# Substitutions in a minibinder against Ubiquitin-like protein 3

The target is Ubiquitin-like protein 3.

Target sequence: MSSNVPADMINLRLILVSGKTKEFLFSPNDSASDIAKHVYDNWPMDWEEEQVSSPNILRLIYQGRFLHGNVTLGALKLPFGKTTVMHLVARETLPEPNSQGEPCAREGSHSSHRQPFKSGSAFLGNSEGKKFS

Starting binder: PSARELLRIYLRMMERAIERGDEEGFQELVRELLSRVDEEDREEVNIAITKFIHDNIDIIEERFVRRRRRRR

All structures here are computed, so every effect on binding is a prediction, not a measurement.

## Trial 1: V30A and E44Q

In the starting binder, our first working design, V30 on helix 2 rests against target Q63 and G64, and E44 on helix 3 meets target F132. With both replaced, the modelled interface deteriorates sharply.

A30 reaches only target G64, and Q44 has no lasting partner. The binder moves, and its R31 leaves target Q63. Alanine may be too short to support this loop, though either substitution could be responsible.

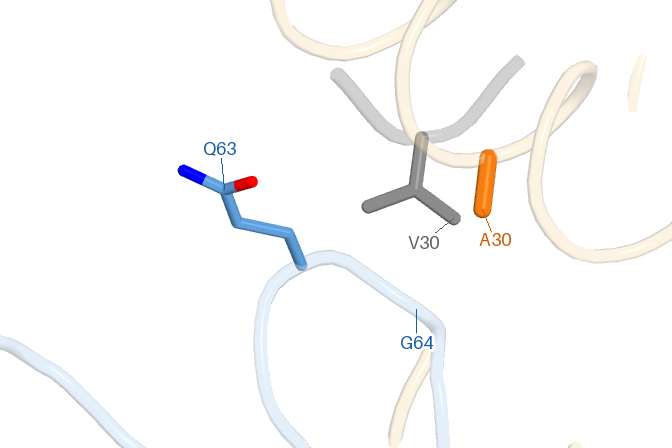
V30A beside target Q63 and G64, with the old side chain gray, the new one orange and target residues blue. In every panel, a dashed line is a polar contact in that particular model; the discussion ignores those that don't recur across predictions.

## Trial 2: V30T and K51R

V30T changes the same loop contact, while K51R replaces a helix 3 lysine lying against target V17. Predicted binding is essentially unchanged, and neither is kept.

T30 still reaches target Q63 and G64, probably because threonine shares valine's branched shape. R51 stays on target V17. The binder's R4 and E44 leave target F132 at no evident cost.

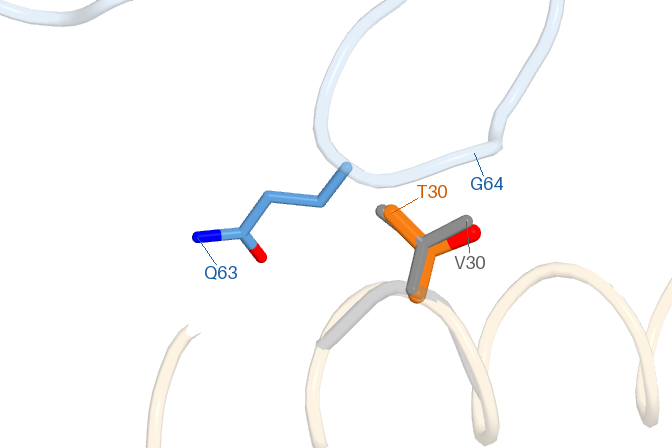
V30T near target Q63 and G64, with the old binder superposed on the new pose.

## Trial 3: Q27W, E44W and I60W

Tryptophans replace Q27, which touches target G64 and R65, E44, beside target F132, and I60, against target F66. The variant is predicted to bind far worse.

No reliable placement emerges, so there are no new contacts to read. The large rings may simply not fit.

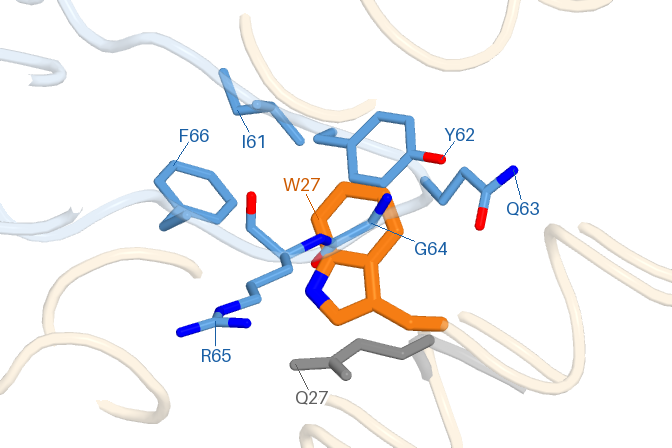
Q27W overlaid on the earlier pose, beside target residues I61 through F66.

## Trial 4: E44A and H54P

E44A shortens the side chain facing target F132, and H54P replaces a helix 3 histidine touching target V17 and V89. The result is a large predicted loss.

The complex is again too uncertain to interpret. Proline lacks the backbone NH needed for helical hydrogen bonding and could distort helix 3, although E44A may contribute.

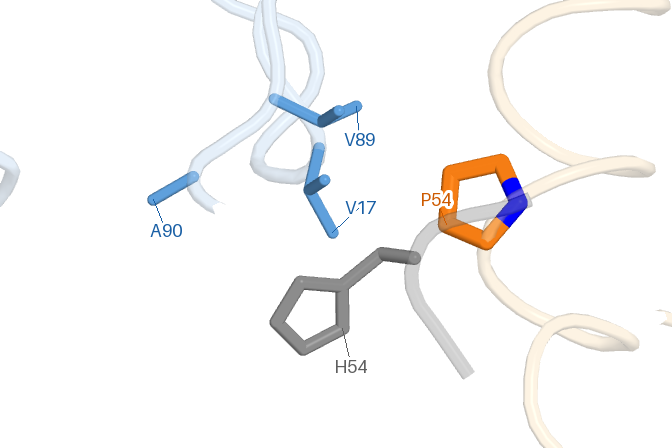
H54P with target V17, V89 and A90.

## Trial 5: E23V, F52V and I60T

E23 on helix 2 grazes target F66, I60 sits against that same ring, and F52 has no consistent target partner. This combination is far inferior by the score.

T60 keeps its contact, but neither valine engages the target, and the binder repositions. A polar threonine may cover the aromatic ring less well than isoleucine, though its effect is not isolated.

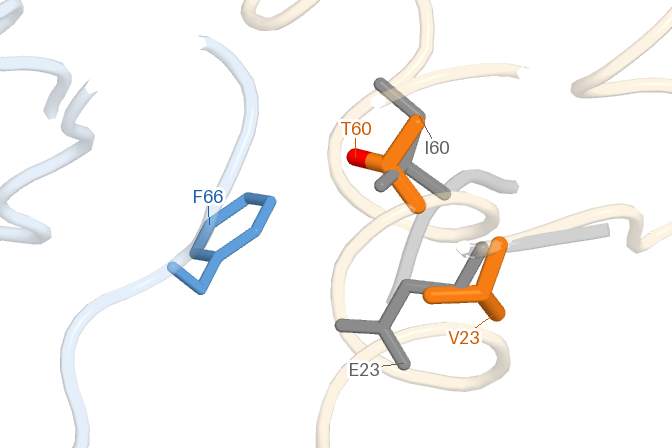
I60T and E23V around target F66, with the old binder superposed on the new pose.

## Trial 6: E43K, E44W and H54D

E43 forms a salt bridge with target R13, E44 touches target F132, and H54 spans target V17 and V89. Predicted binding is greatly reduced.

K43 loses the bridge and only brushes target G19 and T21, W44 finds no partner, and D54 retains just target V17. A positive charge near arginine and a carboxylate beside valines are both plausible liabilities.

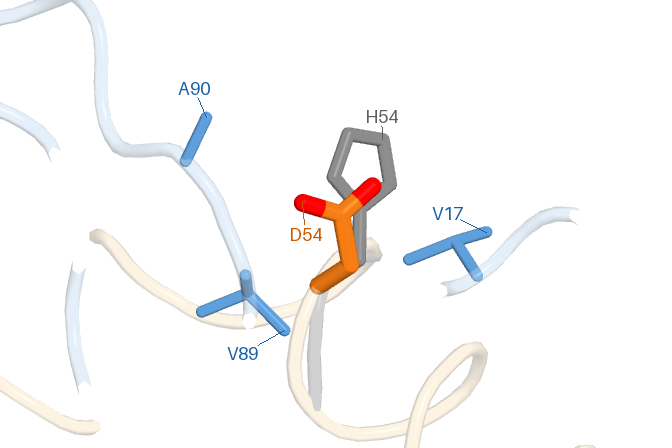
H54D near target V17, V89 and A90, with the old binder superposed on the new pose.

## Trial 7: S2L, E23H and E61D

S2 lies in a loop without a steady target contact, E23 skims target F66, and E61 forms salt bridges with target R59 and R91. The modelled interface deteriorates.

L2 stays unengaged, while H23 hydrogen-bonds to the backbone of target G64 and touches target R65 and F66. D61 keeps the bridges but no longer nestles against target R59. Glutamate's extra reach may matter, though the contacts do not clearly explain the loss.

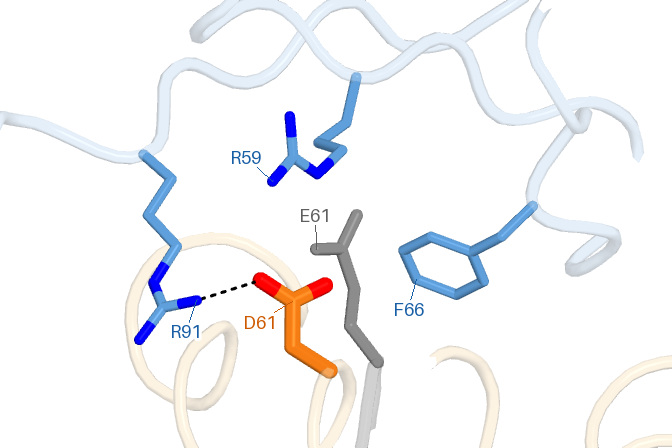
E61D with target R59, F66 and R91.

## Trial 8: N46S and E61G

N46 on helix 3 lies against target I15 and H87, and E61 pairs with target R59 and R91. Shrinking both brings a large predicted loss.

S46 scarcely reaches target H87, and G61 cannot form salt bridges. The binder slides, and its I49 also leaves target H87. Fresh contacts with target F117 and K118 apparently cannot make up for the lost packing and charge pairing.

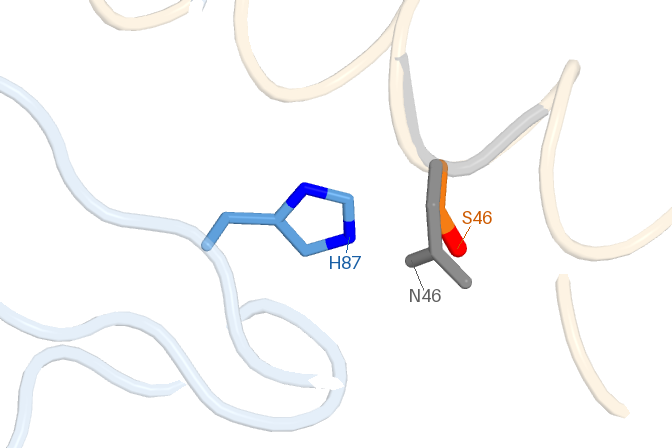
N46S beside target H87, with the old binder superposed on the new pose.

## Trial 9: L11P, F26L and I53T

L11 on helix 1 has no regular target contact, F26 on helix 2 covers target G64, and I53 on helix 3 meets target I61 and F66. The new design is predicted to bind much worse.

L26 hardly reaches the glycine, T53 trades target F66 for V89, and the binder's E43 loses its salt bridge. Thinner hydrophobic packing could be the cause, as could a proline disrupting helix 1.

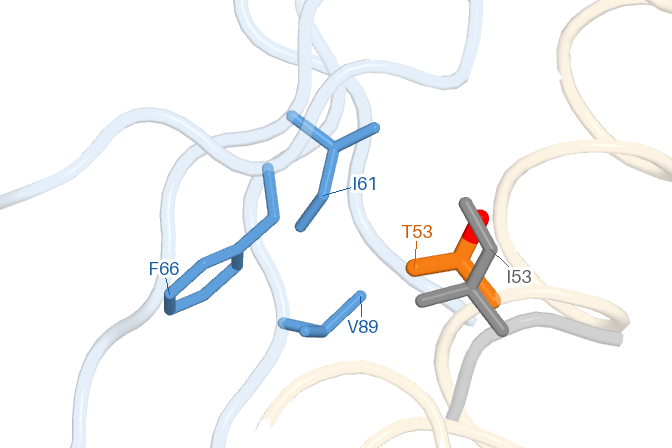
I53T among target I61, F66 and V89.

## Trial 10: F26W and Q27F

These helix 2 neighbors face a target loop, with F26 on G64 and Q27 on G64 and R65. Predicted binding falls steeply.

W26 hydrogen-bonds to the backbone of target G64, and F27 leans on target R65. However, the binder's V30 and R31 leave target Q63, and its E43 salt bridge breaks. The added bulk probably pushes the binder out of register.

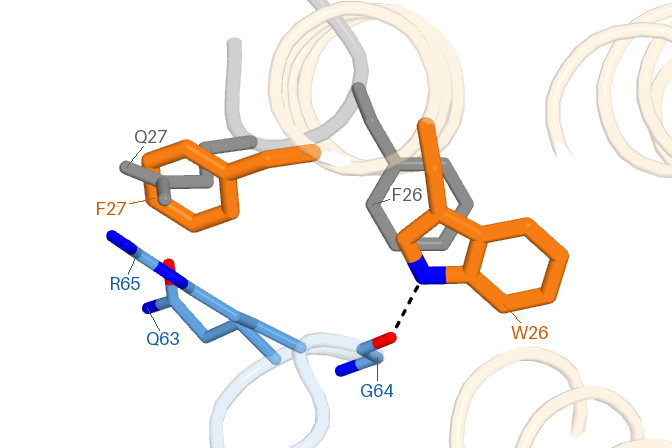
Q27F and F26W facing target Q63, G64 and R65.

## Trial 11: E43F and N46H

Aromatic rings replace E43, the partner of target R13, and N46, which touches target I15 and H87. By the score this is about even, so the working design stays.

F43 settles on target I15 and T21. H46 touches target I15 and V85 and hydrogen-bonds to target H87, while the binder's T50 loses its own bond to that histidine. New packing seems to offset the missing salt bridge.

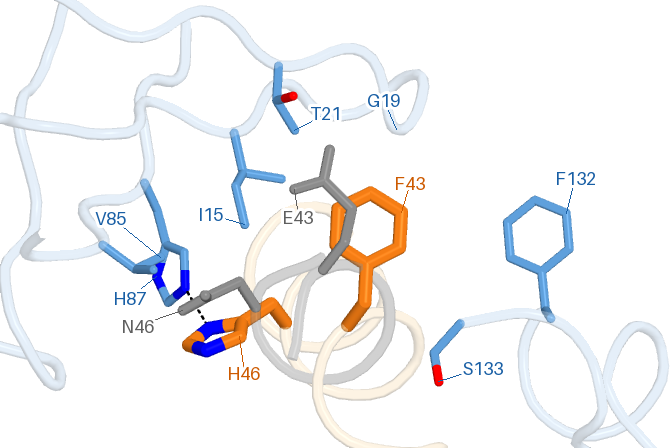
N46H and E43F with nearby target residues, including I15, T21, V85 and H87.

## Trial 12: I49P, D55E and N56D

All three sit on helix 3, where I49 touches target H87 and D55 and N56 have no stable target partners. The variant is far inferior by the score.

It has no dependable docking position. A mid-helix proline is the likeliest culprit, but the other substitutions cannot be excluded.

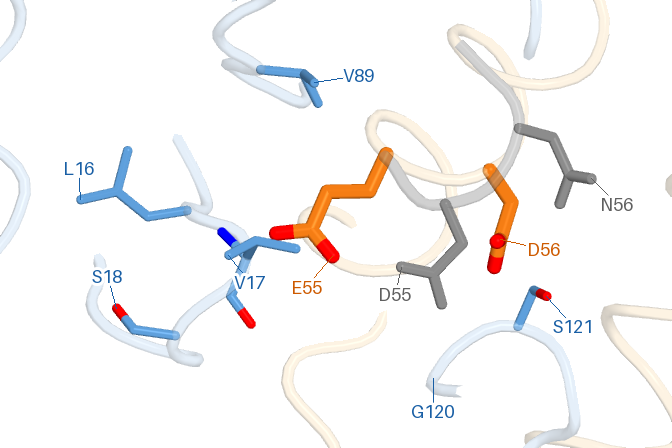
D55E and N56D overlaid on the earlier pose, with target residues including V17, S18, G120 and S121.

## Trial 13: A3I, E43D and E61S

A3 on helix 1 touches target F132, E43 pairs with target R13, and E61 with target R59 and R91. Predicted binding is reduced.

I3 loses its contact, D43 preserves its salt bridge, and S61 only grazes the arginines. Every replacement of E61 has accompanied a predicted loss, suggesting that both length and charge count there.

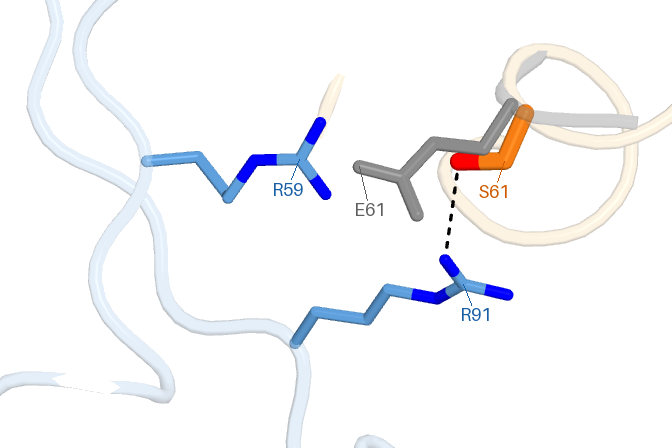
E61S near target R59 and R91, with the old binder superposed on the new pose.

## Trial 14: D55Y and D58E

On helix 3, D55 makes no sustained target contact, and D58 forms a salt bridge with target R91. The modelled interface improves, and this becomes the working design.

Y55 lies against target K118 and F123, while E58 touches target R91 without the bridge. Tyrosine's ring suits both a lysine's hydrocarbon stem and another aromatic, so it plausibly drives the gain, though it is not tested alone. The binder's R4 and E44 release target F132.

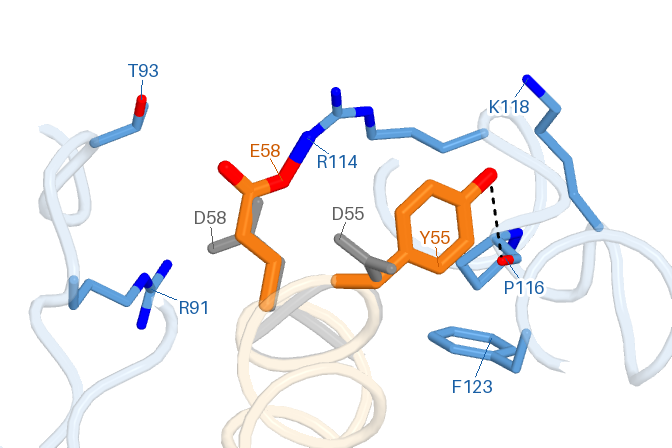
D55Y and D58E with target residues including R91, K118 and F123, the old binder superposed on the new pose.

## Trial 15: E44N, I53W and I57W

In the new working design, E44 has no steady partner, I53 touches target I61 and F66, and I57 meets target R59, F66 and R91. The substitutions produce a large predicted loss and are dropped.

No credible pose is found. Tryptophans one helical turn apart probably overcrowd the surface around target F66.

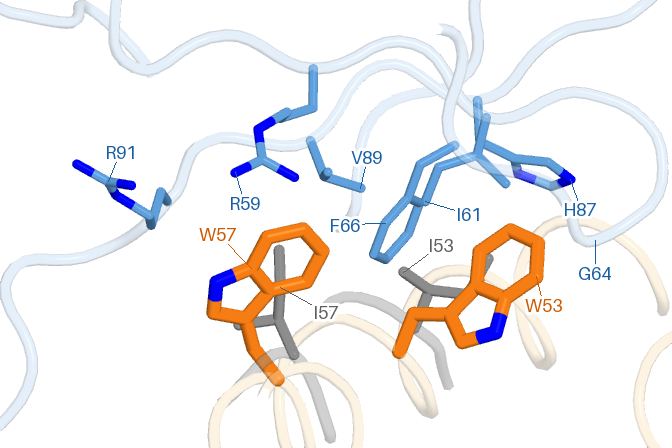
I57W and I53W among target residues including R59, I61, F66 and R91.

## Trial 16: E24L, K51R and H54G

E24 on helix 2 does not engage the target, K51 touches target V17 and F123, and H54 rests on target V17 and V89. Predicted binding is improved, and all three are kept.

L24 remains unengaged. R51 keeps the lysine's contacts and adds hydrogen bonds to the backbone of target V17 and S18. G54 only skims the valines, while the binder's T50 and I53 gain packing against target H87 and V89, respectively.

K51R gave no predicted gain in trial 2, so context probably matters. Glycine may let the helix settle closer without proline's kink or aspartate's charge, but no substitution here can take sole credit.

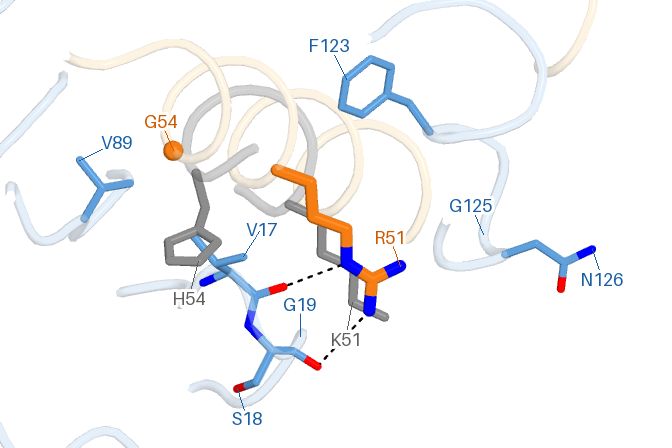
K51R and H54G with target residues including V17, S18, V89 and F123.

## The final design

The best design overall comes from trial 16 and carries E24L, K51R, H54G, D55Y and D58E. It is predicted to bind better than the start, with a confidently modelled interface.

Final binder: PSARELLRIYLRMMERAIERGDELGFQELVRELLSRVDEEDREEVNIAITRFIGYNIEIIEERFVRRRRRRR

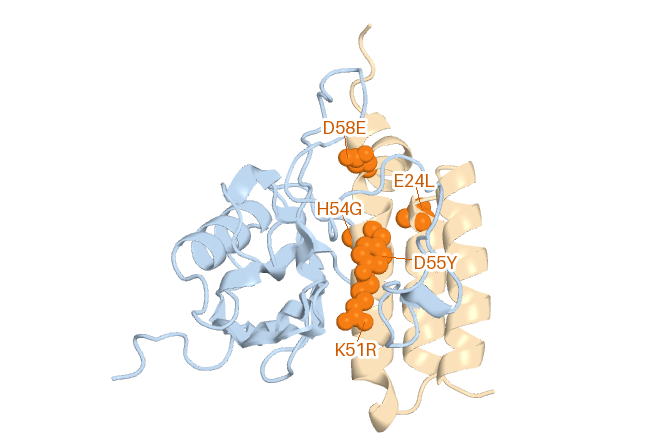
The final complex, with the target pale blue, the binder pale orange and side chains that differ from the start as orange spheres.

## What this target wants

The predictions favor an intact helix 3 laid across the target's strands. Its N46, I49 and T50 surround target H87, medium-sized hydrophobic residues at 53, 57 and 60 meet target F66, and a glutamate at 61 reaches target R59 and R91. Position 43 appears to accept either an acid facing target R13 or, alongside H46, a phenylalanine.

On helix 2, the models favor F26, Q27 and a small branched residue at 30 against the target's Q63–R65 loop. The predicted gains come with tyrosine at 55 near target K118 and F123, and with arginine at 51 alongside glycine at 54. The final binder also surrounds target F117, using F52, N56, I59 and helix 1, whereas contact with target F132 looks dispensable.

The predictions argue against helical prolines, tryptophans around target G64 or F66, and shortening E61. Replacing E44 also always accompanies a large predicted loss, which its contacts do not explain. Because every trial combines substitutions, these preferences for individual positions remain inferences.